# Substitutions at a nanobody interface with an SCP2 domain

The target is an SCP2 domain-containing protein from Neoptera: MSLQSDAVFQKIIDGLKDNAAKAKAINGVFLYKITKDGKVAKEWTLDCKSAKAYEGPAQGVKVDTTLTVADEDMVDIALGKLNPQAAFMKGKLKIAGNIMLTQKLAPLLKTDAKL

Starting nanobody (both chains are numbered sequentially, without an antibody scheme): DVQLVESGGGLVQPGGSLRLSCAASGRTSGIYAMGWFRQAPGKEREFIGAIYRSGDSPYYALSEKGRFTISRDNSKNTLYLQMNSLRPEDTAVYYCAAFYYNEEDGSLTPYWGQGTLVTVSS

Modelled complex:
Amino acid sequence: MSLQSDAVFQKIIDGLKDNAAKAKAINGVFLYKITKDGKVAKEWTLDCKSAKAYEGPAQGVKVDTTLTVADEDMVDIALGKLNPQAAFMKGKLKIAGNIMLTQKLAPLLKTDAKL
Amino acid sequence: DVQLVESGGGLVQPGGSLRLSCAASGRTSGIYAMGWFRQAPGKEREFIGAIYRSGDSPYYALSEKGRFTISRDNSKNTLYLQMNSLRPEDTAVYYCAAFYYNEEDGSLTPYWGQGTLVTVSS
């Protein structure tokens, strides 16, 4: 299934390759659940411990933080149209597990401006 | 369960300042975060910023340009919004919100105050 957010995650994959040391310093594993029409349509794993990101559930590692967000909202966050904290406060973004790790992720991926 | 009362709104000239207050009462021990939003006529409610219970510093919307400052007084269970260099486009109803976190599904549940009107006009 092709989603609008696929391009966002491809940029994240490329960014992790370019910033492996910074990613490993986060020392966390993130699972994104991307929804369409209220149902999970795709999952992405950001394994910062290995500086890798890939489609699907985590492979061989424990997930520290699960983020659930609609496809369109993920794109808006990446384009800077929707503030991630605002999305969380409005219920457009759900964050379960270790929430503090998500604060470390944003500067690495520059998600607040252009991703 | 929690009650939020905003105050400090009113009419102010462009370039002026206002300080909004939000007093929380009732079941305040479970509050995960408090924040400020605003809603201009015909627009969606816009996030301004928030402060987490465990955090020392507020987090602001990406569009915030440093004119607004959020602070709190834990002894009074009161959240503040200092607004400087006000412009006509800041005219809106300003809402305080308290959020409760659901660890099971990762969501926040908001409780809203009644809002306080800020009008910036000459």

All structures and outcomes here are computational predictions, and none has been tested experimentally.

## CDR1 and the loops around target Phe88

The first variant is Tyr32His/Tyr52Arg/Tyr59Arg/Asp105Phe. In the starting binder, Tyr52 rests on target Met89 and Tyr59 on target Gln85, while Tyr32 grazes target Phe88 and Ile99, and Asp105 target Lys94. The combination is predicted to be strongly deleterious, with no reliable binding geometry. Arginines may be poor replacements for aromatic packing, and the starting design remains the incumbent.

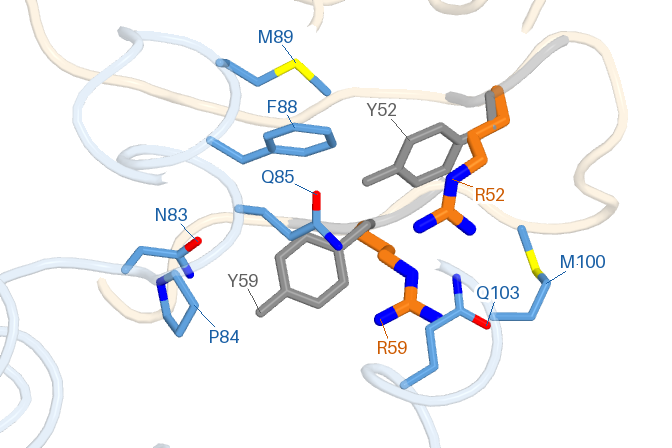
Tyr59Arg and Tyr52Arg overlaid on the starting pose near target Gln85 and Met89, with old side chains gray, new ones orange and target residues blue. In every panel, a dashed line is a polar contact in that particular model; the discussion ignores those that don't recur across predictions.

Tyr32Phe removes only the hydroxyl from the CDR1 ring that grazes target Phe88 and Ile99. The variant is predicted to bind better and becomes the incumbent. Phe32 now packs against both residues, probably because a less polar ring settles more easily onto this hydrophobic pair in the current pose.

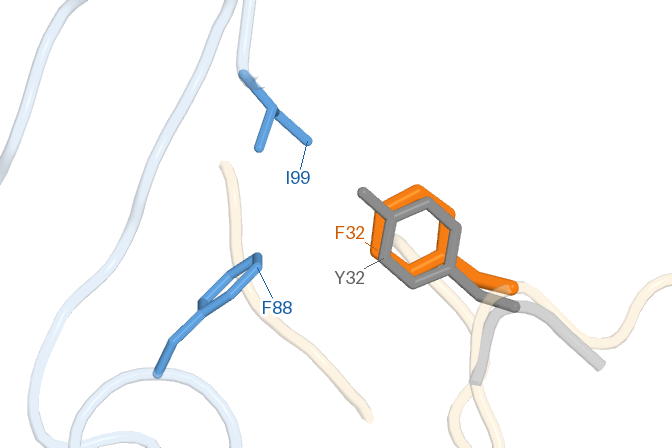
Tyr32Phe beside target Phe88 and Ile99.

Phe32Asn/Tyr52Phe/Ser54Asp/Gly106Asp alters that ring, the tyrosine on target Met89, a serine brushing target Met100, and a glycine whose backbone hydrogen-bonds to that of target Ile95. The modelled interaction gets much weaker, and no dependable pose emerges. Losing the CDR1 ring and adding carboxylates near nonpolar surface are both plausible costs.

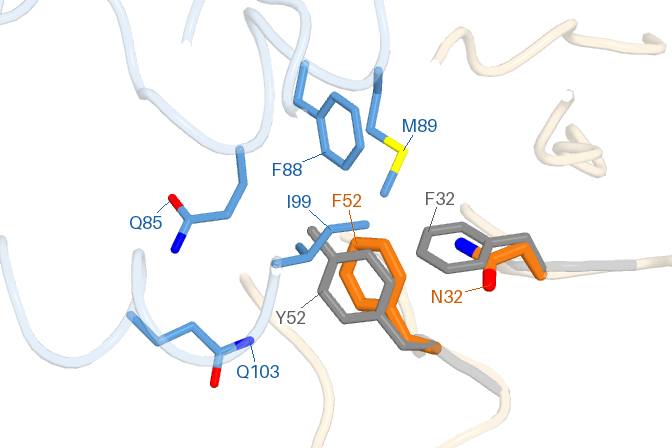
Tyr52Phe and Phe32Asn on the earlier pose, with target Phe88, Met89 and Ile99.

## CDR3 and the Phe88–Met89 patch of the target

In Ala33Val/Ser54Ala/Tyr59Phe/Leu108Asp, the first two positions lightly touch target Met89 and Met100, respectively. The incumbent's Tyr59 contacts target Gln85 and hydrogen-bonds to target Gln103, and its Leu108 covers target Phe88 and Met89. This variant is expected to be a far weaker binder and cannot be placed with confidence. Burying aspartate against the hydrophobic patch is a likely contributor.

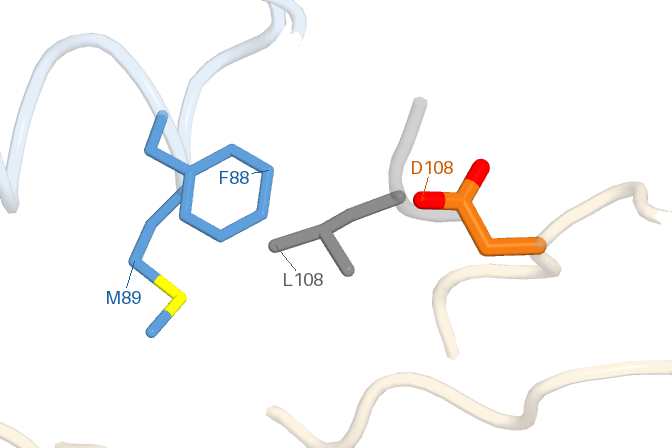
Leu108Asp on the earlier pose, facing target Phe88 and Met89.

Phe32Tyr/Phe99Tyr/Glu103Pro/Leu108Pro adds hydroxyls to the CDR1 ring and to binder Phe99, which lies on target Met89. Prolines replace a glutamate skimming target Ala96 and the leucine on the patch. The set is computed to be highly unfavorable, leaving the complex poorly defined. Proline restricts the backbone, so the pair may distort CDR3.

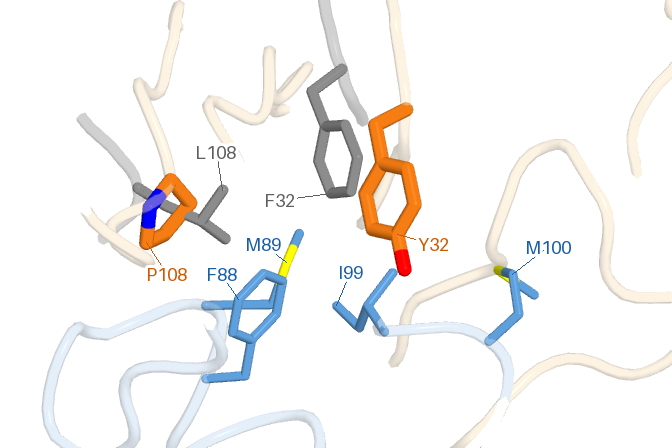
Phe32Tyr and Leu108Pro with target Phe88, Met89, Ile99 and Met100.

Tyr59Gln/Gly106Arg/Ser107Glu/Leu108Glu replaces the tyrosine on target Gln85 and Gln103, along with the CDR3 stretch that meets target Ile95, Lys94 and the patch. Binding is predicted to be much worse, and no clear arrangement forms. Although glutamate could in principle pair with target Lys94, a fully charged segment probably suits the adjacent nonpolar surface badly.

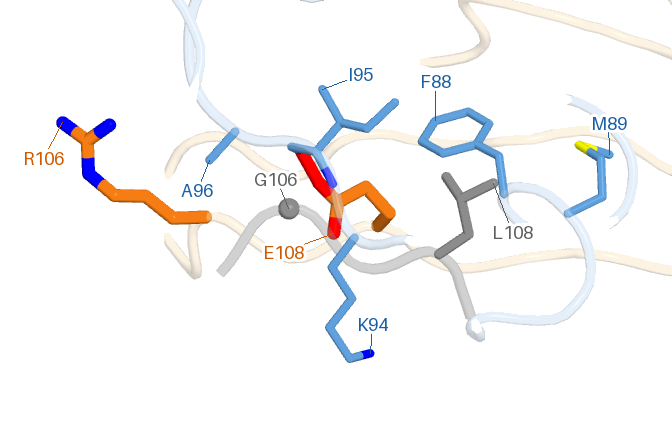
Leu108Glu and Gly106Arg with target Phe88, Met89, Lys94 and Ile95.

Phe32Tyr/Tyr52Asp/Glu103Lys/Gly106His changes the rings on target Phe88, Ile99 and Met89, and the CDR3 residues beside target Ala96 and Ile95. The modelled interaction weakens sharply, and the binder's position becomes uncertain. Aspartate at binder position 52 would offer the methionine a short, charged group in place of a broad ring, which may explain part of the loss.

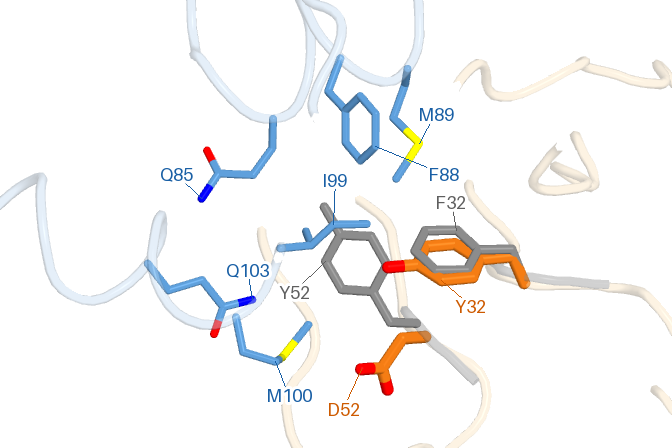
Tyr52Asp and Phe32Tyr on the earlier pose, near target Phe88, Met89 and Ile99.

Leu108Val alone shortens the CDR3 side chain covering target Phe88 and Met89. It is predicted to be strongly deleterious, giving no trustworthy pose. Valine is also hydrophobic, but it branches closer to the backbone and reaches less far. With the incumbent's other residues unchanged, leucine's shape appears to matter.

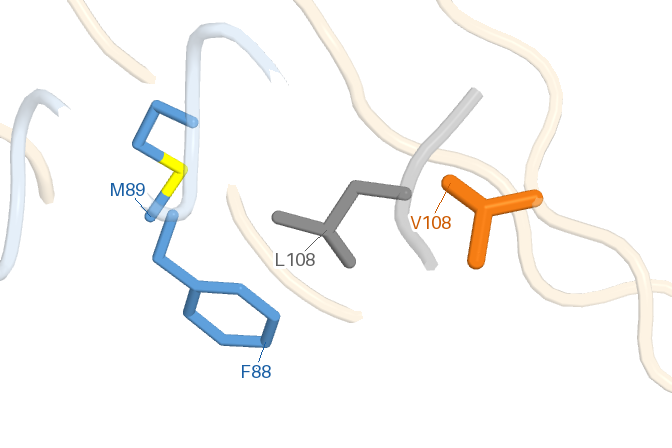
Leu108Val on the earlier pose, opposite target Phe88 and Met89.

Phe32Tyr/Tyr52Ile/Phe99Asp/Tyr100Phe alters the CDR1 ring on target Phe88 and Ile99, the rings at 52 and 99 on target Met89, and a tyrosine with no persistent contact. A much weaker binder is expected, and its placement is unresolved. Methionine packs well against aromatic faces, so removing them while introducing a carboxylate is probably costly.

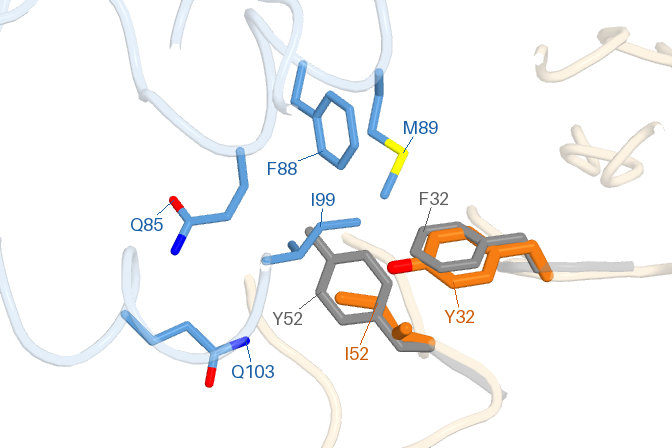
Tyr52Ile and Phe32Tyr on the earlier pose, with target Gln85, Phe88, Met89 and Ile99.

Phe32Tyr/Phe99Lys/Ser107Thr/Leu108Val changes the same CDR1 ring and the CDR3 residues on target Met89, Lys94 and Phe88. It is computed to be very unfavorable, although a shifted pose does form. Binder Tyr32 reaches target Met100 and hydrogen-bonds to target Gln103, while Lys99 bonds to the backbone of target Phe88. Binder Tyr101 leaves target Phe88 and Ile95 and, like Gly106, bonds to the backbone of target Gly97. Thr107 has no lasting contact and Val108 no longer reaches target Met89, so the lost packing may outweigh the new bonds.

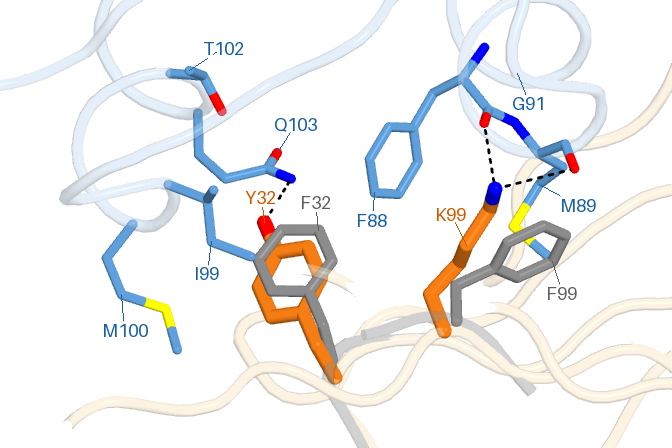
Phe32Tyr and Phe99Lys near target Phe88, Met89 and Gln103, with the old binder overlaid on the new pose.

Phe32Met/Ser54Ile/Phe99Leu/Leu108Ile puts nonaromatic hydrophobic residues at positions that touch target Phe88, Met89 and Ile99 and, marginally, Met100. The variant is predicted to bind far worse and has no well-defined pose. Hydrophobicity alone seems insufficient, and side-chain shape probably matters too.

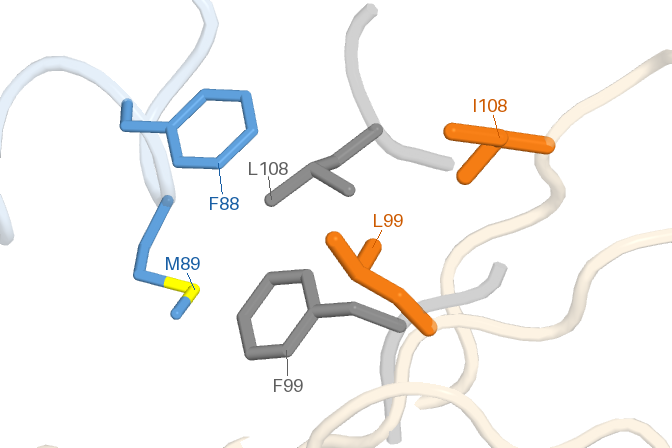
Phe99Leu and Leu108Ile on the earlier pose, beside target Phe88 and Met89.

Ala50Arg/Phe99Met/Gly106Tyr/Leu108Phe replaces an alanine just touching target Met89, the CDR3 side chains on the patch, and the glycine bonded to target Ile95. The predicted effect is severely deleterious, with no convincing complex. Three of the substitutions add bulk, so crowding is a reasonable explanation.

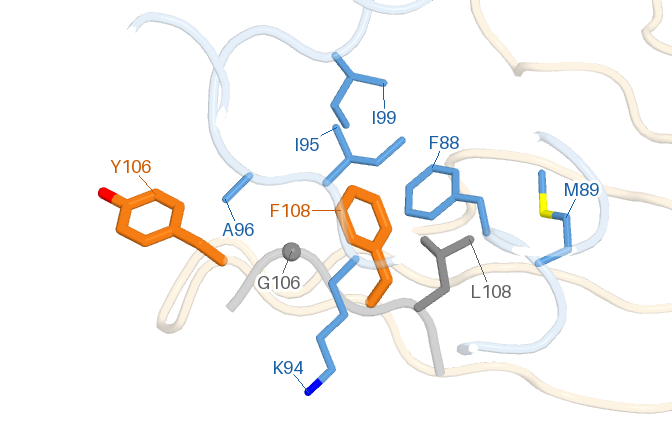
Leu108Phe and Gly106Tyr on the earlier pose, near target Phe88, Met89 and Ile95.

Phe32Tyr/Gly106Leu/Ser107Thr/Leu108Asp alters the ring on target Phe88 and Ile99 and the segment along target Ile95, Lys94 and the patch. The modelled interaction is much weaker and its geometry unreliable. Aspartate again faces nonpolar surface, and leucine may disfavor a loop conformation that glycine allows.

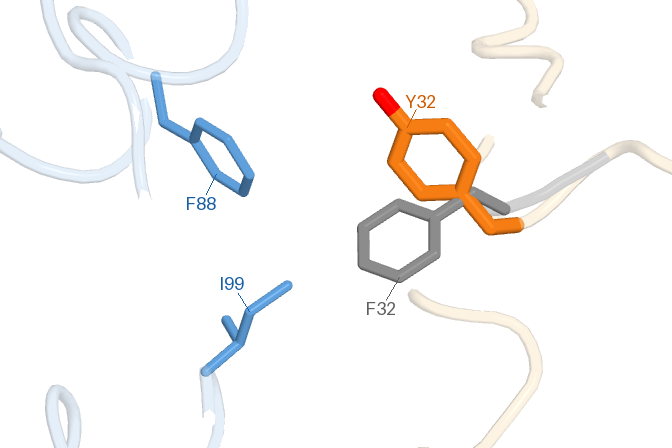
Phe32Tyr on the earlier pose, with target Phe88 and Ile99.

## CDR2 and its neighbors, from target Gln85 to Gln103

Phe32Tyr/Tyr52Phe/Phe99Lys/Leu108Val changes side chains that together cover target Phe88, Met89 and Ile99. This variant is expected to be a stronger binder, and all four substitutions pass into the incumbent. The pose shifts, with binder Phe52 spanning target Gln85, Phe88 and Met89, framework Phe37 meeting target Met89, and Tyr59 settling on target Asn83 and Ala86. Binder Tyr32 again hydrogen-bonds to target Gln103, and Lys99 lies along the patch while bonding to the backbone of target Phe88.

The earlier lysine variant differs only in having Tyr52 and Thr107, so Phe52, the retained Ser107, or both account for the reversal. Broader packing by Phe52 may compensate for the shorter Val108, which touches only target Phe88.

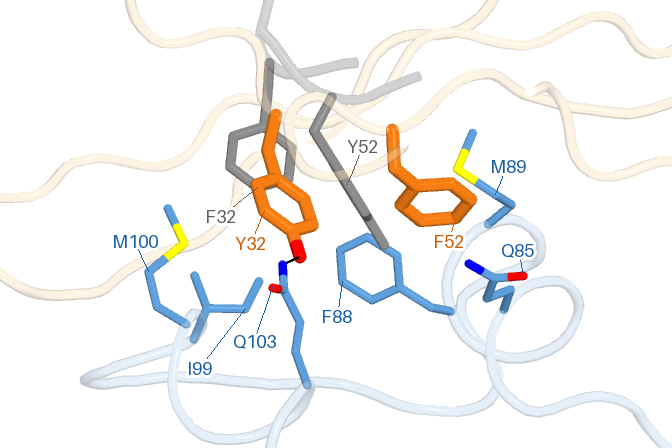
Tyr52Phe and Phe32Tyr with target Gln85, Phe88, Met89, Ile99 and Gln103.

In Met34Ile/Ser54Gly/Gly55Ile/Asp105Thr, the outgoing Met34 grazes target Met89, Ser54 hydrogen-bonds to target Gln103, and the others make no persistent contact. The set is predicted to be beneficial and is carried forward. Gly54 gives up the serine's bond, but Ile55 packs against target Gln103, and the backbone of binder Arg53 now bonds to that glutamine. Neither Ile34 nor Thr105 contacts the target steadily, which suggests a CDR2 effect, though no substitution is isolated.

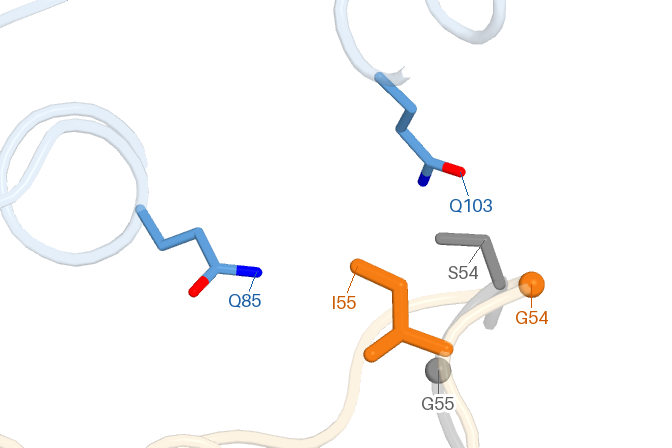
Gly55Ile and Ser54Gly near target Gln85 and Gln103.

Tyr59Leu replaces the CDR2 ring lying on target Asn83 and Ala86. It is predicted to be neutral, and the incumbent keeps tyrosine. Leucine preserves those contacts and also touches target Gln85, suggesting that packing here does not require an aromatic ring.

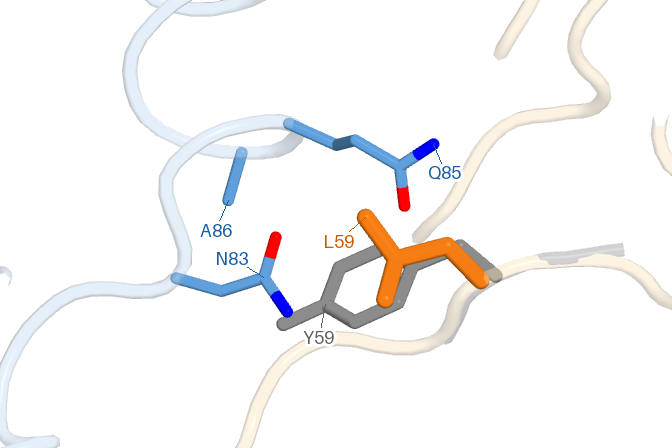
Tyr59Leu against target Asn83, Gln85 and Ala86.

Ala33Val/Phe52His/Arg53Gln/Gly54His alters an alanine on target Met89, the ring across target Gln85, Phe88 and Met89, and the residues beside target Gln103. The result is computed to be strongly unfavorable. His52 hydrogen-bonds to target Gln85 but leaves the patch, and binder positions 53 and 55 lose their hold on target Gln103. Val33 gains target Phe88 and His54 gains target Met100, apparently too little to offset these losses.

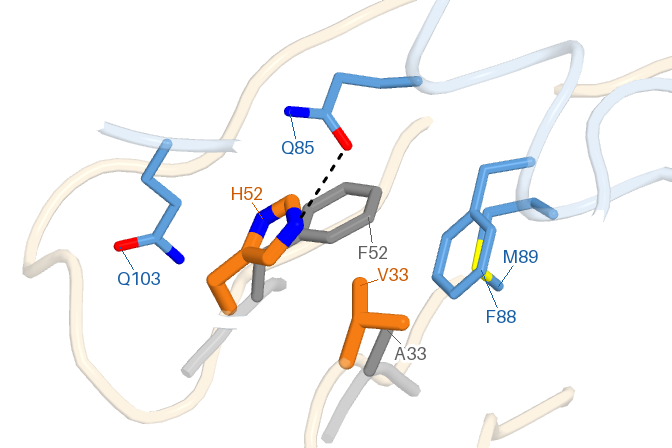
Phe52His and Ala33Val with target Gln85, Phe88, Met89 and Gln103.

Gly54Ser/Ile55Gly/Lys99Tyr/Val108Pro restores the original CDR2 residues near target Gln103 and replaces the lysine and valine on target Phe88. The variant is predicted to bind much worse, without a settled pose. It removes the isoleucine's packing and the lysine's amine, and proline may strain CDR3, but these effects cannot be separated.

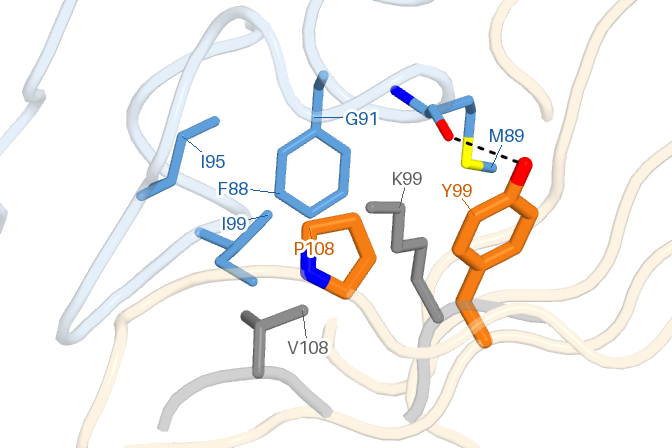
Lys99Tyr and Val108Pro near target Phe88, Met89, Ile95 and Ile99.

## The interface as a whole

The best design carries Met34Ile/Tyr52Phe/Ser54Gly/Gly55Ile/Phe99Lys/Asp105Thr/Leu108Val, with position 32 back at tyrosine, and is predicted to bind far better than the start through a confidently modelled interface.

Final sequence: DVQLVESGGGLVQPGGSLRLSCAASGRTSGIYAIGWFRQAPGKEREFIGAIFRGIDSPYYALSEKGRFTISRDNSKNTLYLQMNSLRPEDTAVYYCAAKYYNEETGSVTPYWGQGTLVTVSS

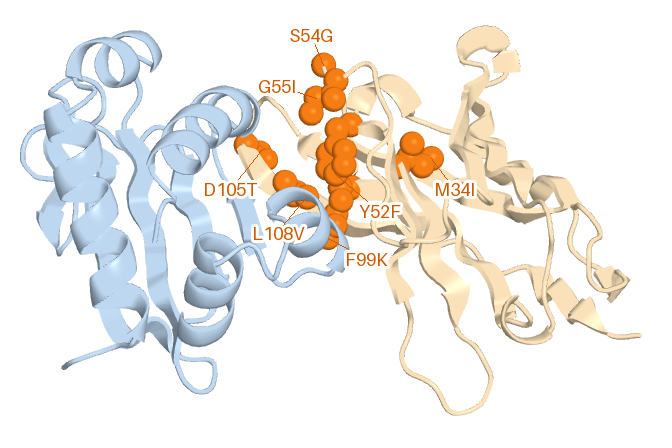
The final complex, with the target pale blue, the binder pale orange and side chains that differ from the start as orange spheres.

The predictions favor a close-fitting, largely nonpolar enclosure for target Phe88 and Met89. The binder supplies aromatic rings at 32, 37, 47 and 52, small alanines at 33 and 50, and an aliphatic residue at 108. Its Lys99 fits in the final pose, probably because the carbon chain packs while the amine reaches a backbone carbonyl. Lys99 and Val108 depend on context, however, and are favored only in designs that also have Tyr32, Phe52 and Ser107.

Around this core, the favored design engages target Gln103 through Tyr32, the backbone of Arg53 and a hydrophobic side chain at 55. Binder Tyr101 and Gly106 hold the target backbone at Gly97, while binder position 59 accepts either tyrosine or leucine.

The predictions argue against acidic residues at binder positions 52, 99 or 108, histidine at 52, proline at 108, and replacement of Gly106, although each was tested only alongside other substitutions. They also disfavor trading packing on target Phe88 and Met89 for extra hydrogen bonds.